# Interface edits to a nanobody against a Trichomonas vaginalis peptidase

An aspartate on a helix, close to a valine and a tryptophan, marks the site studied here on an NlpC/P60 cysteine peptidase (clan CA, family C40) of Trichomonas vaginalis. All structures and binding outcomes were computational predictions, not measurements.

Target sequence: MFTILFSVAECGRHRHRNVEEKPVANTRGDDIWNVACSRLGCPYVWGATGPNQFDCSGLTQWAHRQVGINIPRVTYDQVRGGFETNGMRGDICCFYEPCSHVGICDGVGNYIHAPHSGDVVRISNYWVNVKQFRRYW

Starting nanobody: QVQLQESGGGLVQPGGSLRLSCAASGSPISLYFVGWYRQPPGKQREWVATIFPSGRTYYADSVKGRFAISRDNAKNTVYLQMNDLKPEDTAVYYCNAFLGIDDSWGQGTQVTVSS

Folding the sequences together gives this model.
């Protein structure tokens, strides 16, 4: 039985310390999700890799680096590395075919991403056009 | 908003040790992701280590087994213990504390490992 870890309370999820089902502790994936969420509100800047500005693959790369994992810079290389999964917290979600956008998923239908120019790092609530999930951890 | 001040840099022989301190004020440091970064002469700033609010720690491959990041909540301070120092560890070391839009850097402290 899996319980969702409450890092999401800090990322705009509303349940403060709800009654827990027991989580599968996914400590590196949780850390990747949590550190990505620390960037909420940072502006999208094409070509940026953090710490205060990001494009989509720059955010995924920066978040992985914080847990000691180096992943490729661009979306199409990110989708070729690691291994394919069913989307657990901390996995990279890859959008469209070919992969032109990435984010980090929470395992329950949300993802954090740097969407496009004029926007900020934010959480989106749909798995729209997710084609695969990748894990490097 | 948290304010940070690094200390503990200096000149050390290869194989030596230093402990850097990142003293925080204005907010409890335990709420933040705290990282150490370094900028070698003529190079871009690079990540060294991070301590998460949970206390979990992660390291760059180049420093694993030699450097240890830790936190003392009572002193509101994060440390970087650097052992078995090498000439390539020569850099200005910065601490960074971040959470949401709150993103603070210290002024840096010079570490020089002379061979």
């Amino acid at each position: 039985m899996f319980t969702i870890l409450f890092s999401v309370a800090e990322c705009g999820r509303h349940r403060h310390r709800n009654v827990e089902e027991k989580p599968v502790a996914n400590t590196r994936g949780d850390d990747i999700w949590n550190v990505a969420c620390s960037r909420l509100g940072c502006p999208y800047v094409w070509g940026a890799t953090g710490p205060n500005q990001f494009d989509c693959s720059g955010l995924t790369q920066w978040a992985h680096r914080q847990v000691g994992i180096n992943i490729p810079r661009v979306t199409y290389d990110q989708v070729r590395g690691g291994f394919e999964t069913n989307g657990m917290r901390g996995d990279i979600c890859c959008f469209y075919e070919p992969c032109s956008h990435v984010g980090i998923c929470d395992g329950v239908g949300n993802y954090i991403h740097a969407p496009h120019s004029g926007d900020v790092v934010r959480i989106s609530n749909y798995w729209v056009n997710v084609k695969q999930f990748r894990r490097y951890w | 908003q948290v304010q940070l001040q690094e200390s503990g840099g200096g000149l050390v022989q290869p194989g030596g040790s230093l402990r850097l301190s990142c003293a925080a004020s204005g907010s409890p440091i335990s709420l933040y992701f705290v990282g150490w970064y370094r900028q070698p002469p003529g190079k871009q700033r690079e990540w060294v280590a991070t301590i998460f609010p949970s206390g979990r720690t992660y390291y760059a491959d180049s420093v694993k087994g030699r450097f240890a990041i830790s936190r003392d909540n009572a002193k509101n301070t994060v440390y970087l213990q650097m052992n078995d120092l090498k000439p390539e560890d020569t850099a200005v070391y910065y601490c960074n504390a971040f959470l949401g839009i709150d993103d603070s850097w210290g002024q840096g402290t010079q570490v020089t490992v002379s061979s």

Numbering runs sequentially along each chain and follows no antibody scheme. In the starting model, the nanobody's CDR2 residues Phe52, Arg56 and Tyr58 met that aspartate, target Asp31. Each round edited the nanobody and was compared with the baseline, the best design up to that point.

## Round 1

F33S/D102G replaced CDR1 Phe33, which lay against target Asn34, Val35 and Ser38, and CDR3 Asp102, which had no lasting contact. Predicted binding was greatly improved, and this variant became the baseline.

Ser33 made no stable contact, but the nanobody shifted and Gly102 formed a backbone hydrogen bond with target Ser38. Nanobody Arg56 also gained hydrogen bonds to the backbone of target Asn26 and Thr27. Glycine's flexibility may have eased this repositioning, although neither edit was tested alone.

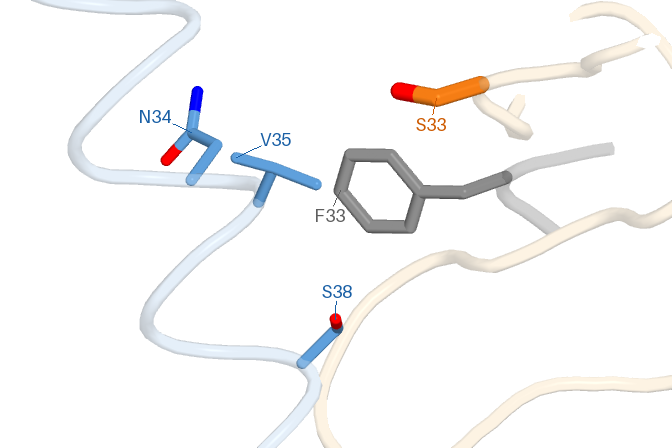
F33S beside target Asn34, Val35 and Ser38, with the old side chain gray, the new one orange and target residues blue. Only one of the repeated predictions is pictured each time, with dashes for its possible hydrogen bonds; the discussion ignores those that don't recur across predictions.

## Round 2

P53I/S54N/I101T/G102D altered CDR2 and CDR3. Pro53 had been free of the target, Ser54 had grazed its Asn26, Ile101 had packed on its Leu40, and Gly102 had bonded to its Ser38. The variant was expected to be a much weaker binder.

No reliable binding arrangement emerged. A more polar, less flexible CDR3 is one possible cause.

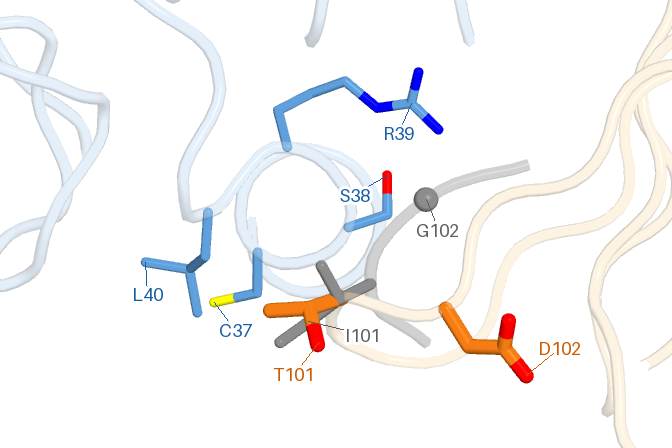
I101T/G102D near target Ser38, Arg39 and Leu40.

## Round 3

F52H/G100S/I101W/D103W replaced Phe52, which packed on target Asp31 and Val67, and three CDR3 residues. Gly100 had brushed target Cys37 and Ser38, Ile101 had met Leu40, and Asp103 had formed a salt bridge with Arg39. These edits were predicted to impair binding severely.

The nanobody could not be placed with confidence. Two tryptophans may have crowded the loop while removing a charge pair.

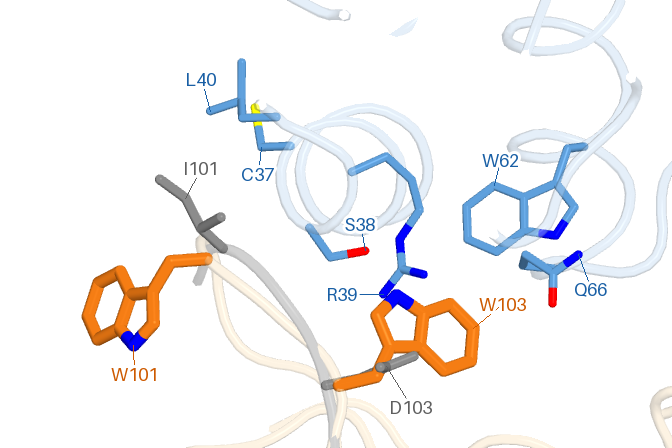
D103W/I101W, laid onto the earlier pose, near target Arg39, Leu40 and Trp62.

## Round 4

P28I/I101P changed CDR1 Pro28, which had no steady contact, and Ile101, the partner of target Leu40. Predicted binding was sharply reduced.

Ile28 stayed off the target, while Pro101 settled on target Gly41 and Cys42. The pose moved, breaking the nanobody's Gly102 backbone bond but adding other contacts, so the contacts alone did not explain the decline.

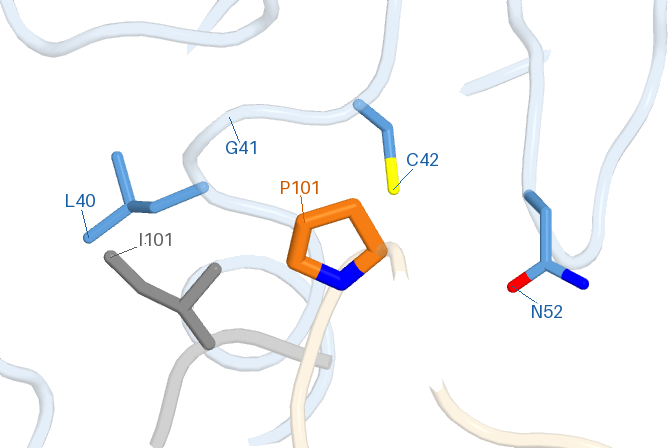
I101P with target Leu40, Gly41 and Cys42, the old binder laid onto the new pose.

## Round 5

S33F/F52A/L99G/I101P changed all three CDRs. Ser33 and Leu99 had lacked stable contacts, Phe52 had rested on target Asp31 and Val67, and Ile101 on Leu40. The combination was expected to enhance affinity and became the baseline.

In a shifted pose, Phe33 covered target Asp31, Asn34 and Val35. Ala52 and Gly99 touched only lightly, and Pro101 had no steady partner. Nanobody Thr50 gained a hydrogen bond to the backbone of target Gln66, while the Gly102 bond disappeared. A smaller residue 52 may have let the restored ring sit better on the helix.

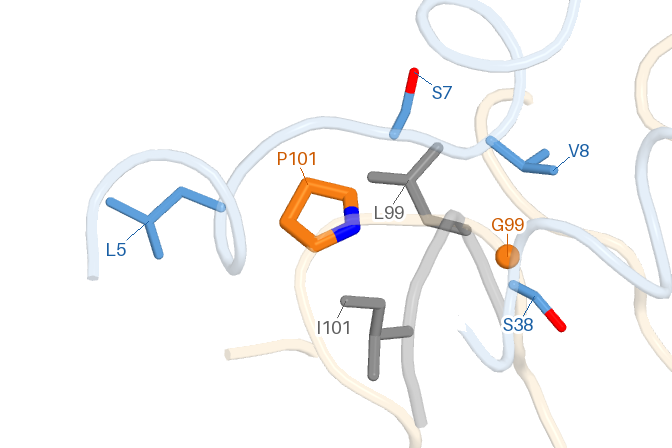
I101P/L99G with target Leu5, Ser7, Val8 and Ser38, the old binder laid onto the new pose.

## Round 6

Y58T/F98H/G100S/G102L replaced two aromatics and two non-contacting glycines. Tyr58 had hydrogen-bonded to target Asp31 and packed on Arg28 and Val67, while CDR3 Phe98 had rested on target Val35, Trp62 and Gln66. A large drop in affinity was predicted.

No dependable pose was found. Threonine probably lacked tyrosine's reach, and polar histidine may have suited the valine and tryptophan poorly.

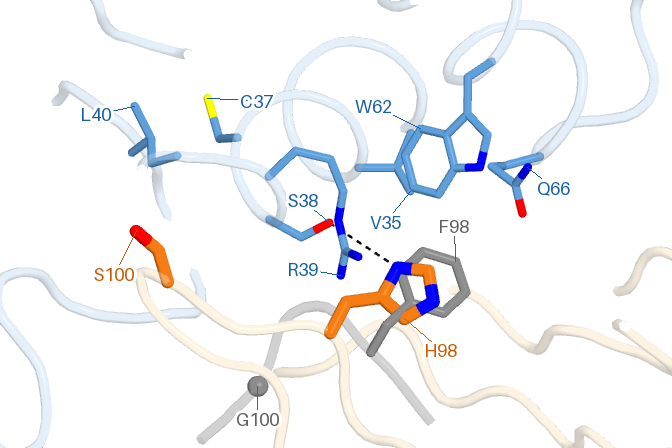
F98H/G100S near target Val35, Ser38, Trp62 and Gln66.

## Round 7

A52F/S54G edited two CDR2 residues that had only skimmed target Asp31, with Ser54 also grazing Ala25. The pair was predicted to impair binding.

Gly54 made no lasting contact, and Phe52 packed on target Asp31, Val35 and Val67. However, nanobody Phe33 left Asp31 and Thr50 lost its hydrogen bond, suggesting that the two rings competed for space.

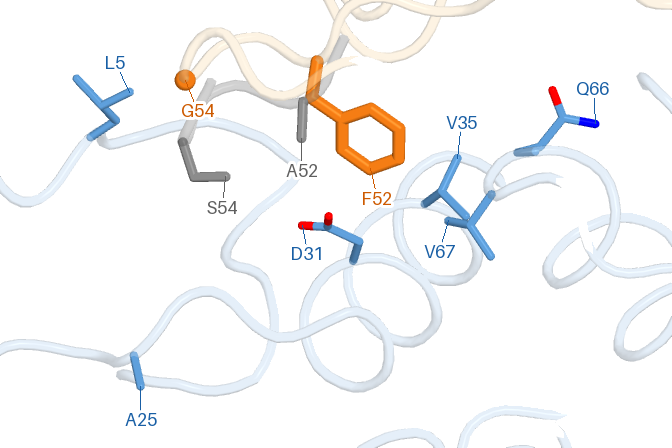
A52F/S54G near target Ala25, Asp31, Val35 and Val67.

## Round 8

R56P/G99L replaced Arg56, which had a salt bridge with target Asp31 and hydrogen bonds to the backbone of Ala25, Asn26 and Thr27. Gly99 had lightly touched target Ser38 and Arg39. The result was expected to be a far weaker binder.

The pose shifted, Pro56 merely brushed target Asn26 and Asp31, and Leu99 held no contact. Proline has neither charge nor a hydrogen-bond donor, which likely contributed.

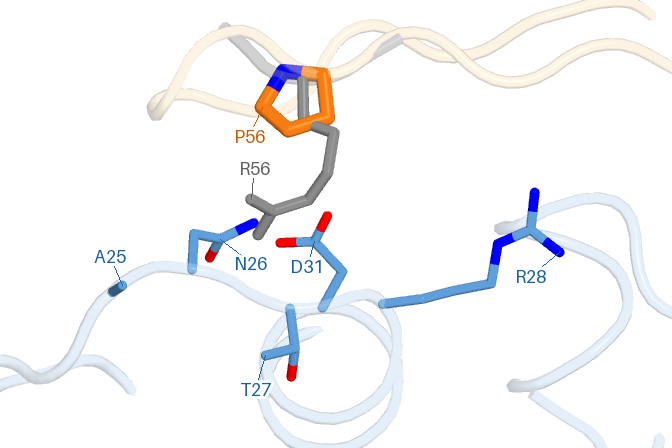
R56P beside target Ala25, Asn26, Thr27 and Asp31.

## Round 9

Y58D/G100L changed Tyr58, the partner of target Arg28, Asp31 and Val67, and the non-contacting Gly100. Predicted binding fell steeply.

The modelled complex was too uncertain to interpret. Aspartate would remove the ring and could repel target Asp31.

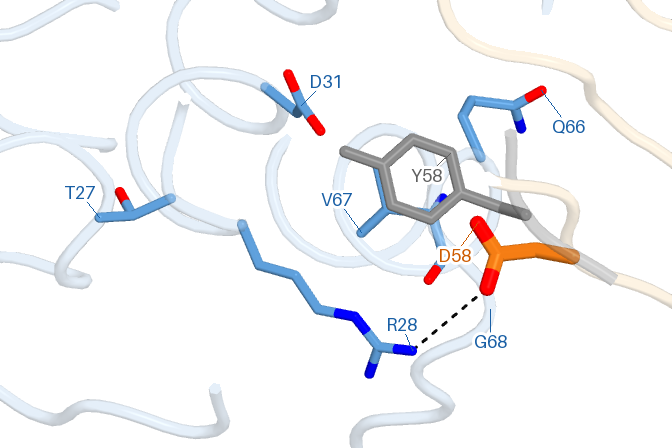
Y58D near target Arg28, Asp31 and Val67.

## Round 10

A52L/P53I/S54N/D103N replaced Ala52 and Ser54, both glancing contacts of target Asp31, the non-contacting Pro53, and Asp103, which paired with target Arg39. The edits were expected to reduce affinity greatly.

Leu52 packed on target Asp31 and Asn54 hydrogen-bonded to it, but nanobody Phe33 lost that contact. Asn103 bonded to target Asn52 in place of the salt bridge. Neutral hydrogen bonds may have compensated poorly for the lost charge pair and disturbed packing.

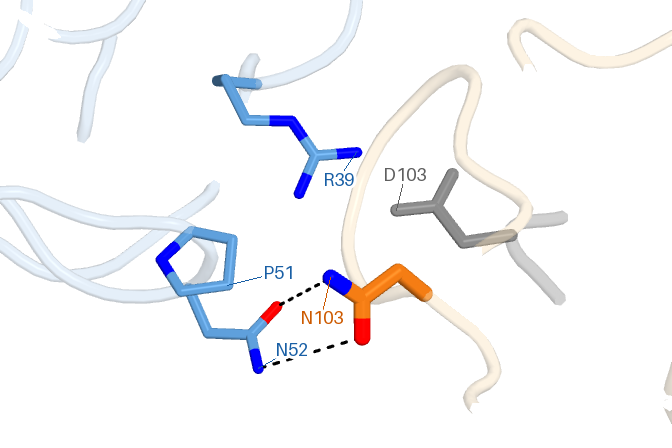
D103N near target Arg39, Pro51 and Asn52.

## Round 11

F33L/A52V/G99R/D103N removed the Phe33 ring from target Asp31, Asn34 and Val35, enlarged the lightly touching Ala52 and Gly99, and neutralized the partner of target Arg39. Binding was predicted to be much weaker.

No convincing pose resulted. Lost packing and a more positive CDR3 beside target Arg39 were both plausible causes.

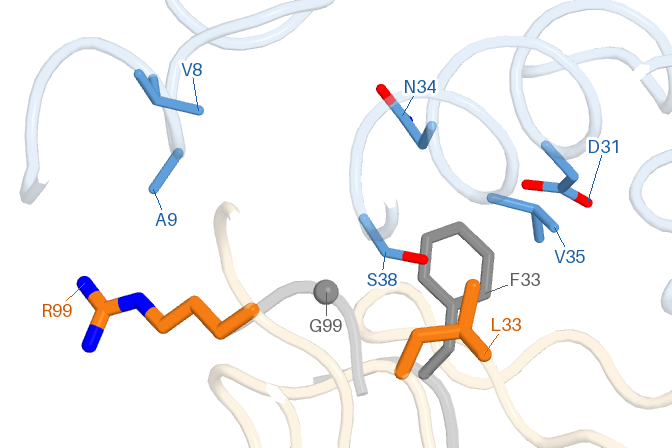
F33L/G99R near target Asp31, Asn34, Val35 and Ser38.

## Round 12

P28I/S54G changed the non-contacting Pro28 and Ser54, which grazed target Ala25 and Asp31. Predicted binding was essentially unchanged, and the baseline was kept.

Neither new residue held a contact. This tolerance suggested that A52F, rather than S54G, caused the decline in round 7.

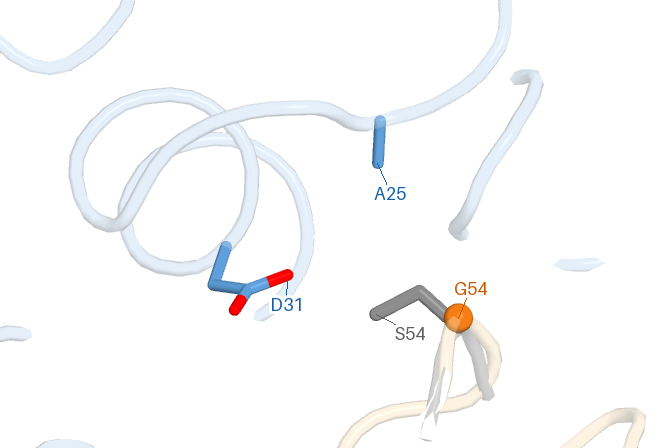
S54G beside target Ala25 and Asp31.

## Round 13

A52F/S54N/P101T/G102D replaced the two CDR2 residues skimming target Asp31 and two CDR3 residues without stable contacts. Predicted binding was reduced.

Phe52 again packed on target Asp31, Val35 and Val67, and Asn54 bonded to Asp31, while Thr101 and Asp102 found no partners. As in round 7, nanobody Phe33 left Asp31 and the Thr50 bond vanished, consistent with crowding at position 52.

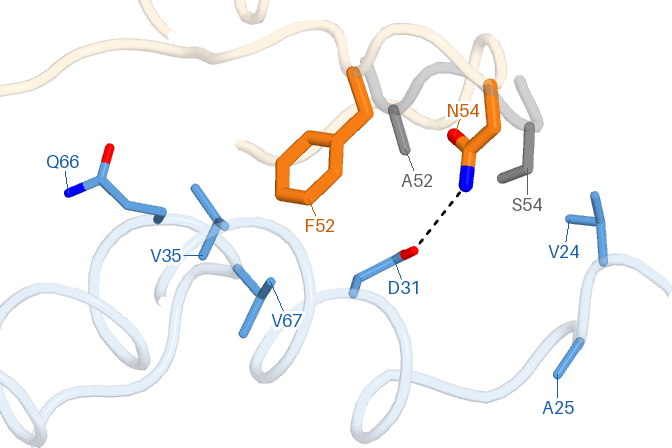
A52F/S54N near target Asp31, Val35 and Val67.

## Round 14

R56G/Y58F/G99A/D103G removed the salt bridges to target Asp31 and Arg39 and the Tyr58 hydroxyl near Asp31, and enlarged the lightly touching Gly99. A far weaker binder was predicted.

The nanobody had no credible placement, probably because several polar anchors went at once.

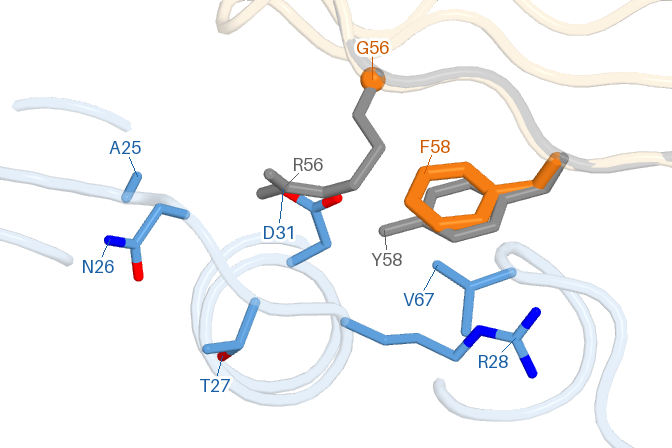
Y58F/R56G, laid onto the earlier pose, near target Asn26, Thr27, Arg28 and Asp31.

## Round 15

F33W/Y58F/F98I/G99T altered the aromatics lying on target Asn34 and Val35 (Phe33), Asp31 and Val67 (Tyr58), and Trp62 (Phe98), plus Gly99 near target Ser38. These edits were predicted to impair binding heavily.

No trustworthy pose was obtained. The reshaped side chains may have fitted the helices poorly.

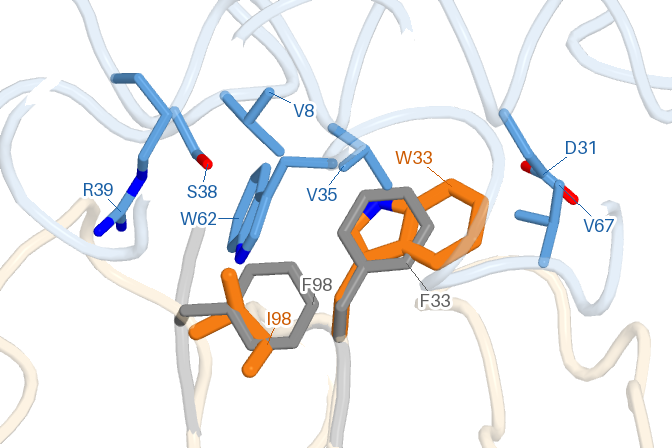
F33W/F98I, laid onto the earlier pose, near target Asp31, Val35 and Trp62.

## Round 16

Y58F/P101G removed the hydroxyl from Tyr58, which hydrogen-bonded to target Asp31, and replaced the non-contacting Pro101. Expected affinity dropped substantially.

In a shifted pose, Phe58 still packed on target Arg28 and Val67 but lost Asp31, and Gly101 brushed target Arg13, His14 and Arg15. The missing hydrogen bond was a likely cause, though a looser CDR3 could also have mattered.

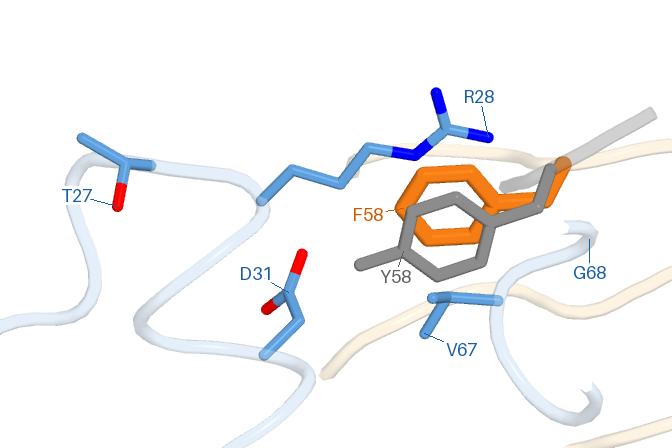
Y58F beside target Arg28, Asp31 and Val67.

## Final design and target preferences

The round 5 design was the best overall. It differed from the start by F52A/L99G/I101P/D102G and was expected to be a much stronger binder, with a confidently modelled interface.

Final sequence: QVQLQESGGGLVQPGGSLRLSCAASGSPISLYFVGWYRQPPGKQREWVATIAPSGRTYYADSVKGRFAISRDNAKNTVYLQMNDLKPEDTAVYYCNAFGGPGDSWGQGTQVTVSS

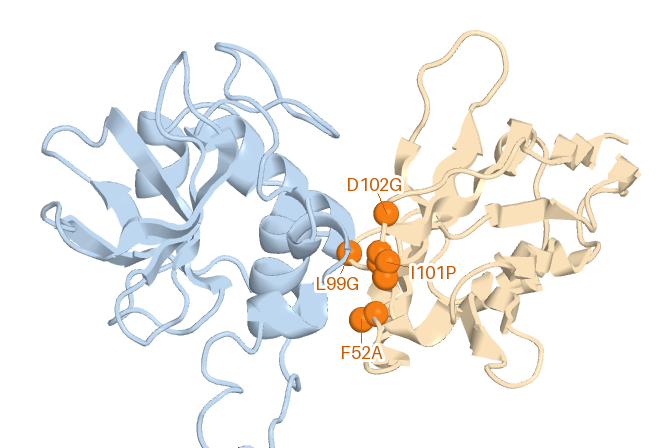
The final complex, with the target pale blue, the nanobody pale orange and side chains that differ from the start as orange spheres.

The predictions favored surrounding target Asp31 with a positive charge and a hydroxyl-bearing ring. Nanobody Arg56 supplied the charge and bonded to the target backbone from Ala25 to Thr27, while Tyr58 supplied the ring. They also favored an acid at nanobody position 103 facing target Arg39, and phenylalanines at 33 and 98 covering target Val35 and, for Phe98, Trp62. Nanobody Tyr37, Trp47 and Thr50, never edited, completed the interface around target Gln66.

With Phe33 present, the models preferred alanine at nanobody position 52, where bulkier residues added contacts but appeared to displace others. Positions 28 and 54 tolerated change. The predictions argued against removing either salt bridge, losing the Tyr58 hydroxyl or enlarging the CDR3 glycines, although each of these was tested only alongside other edits.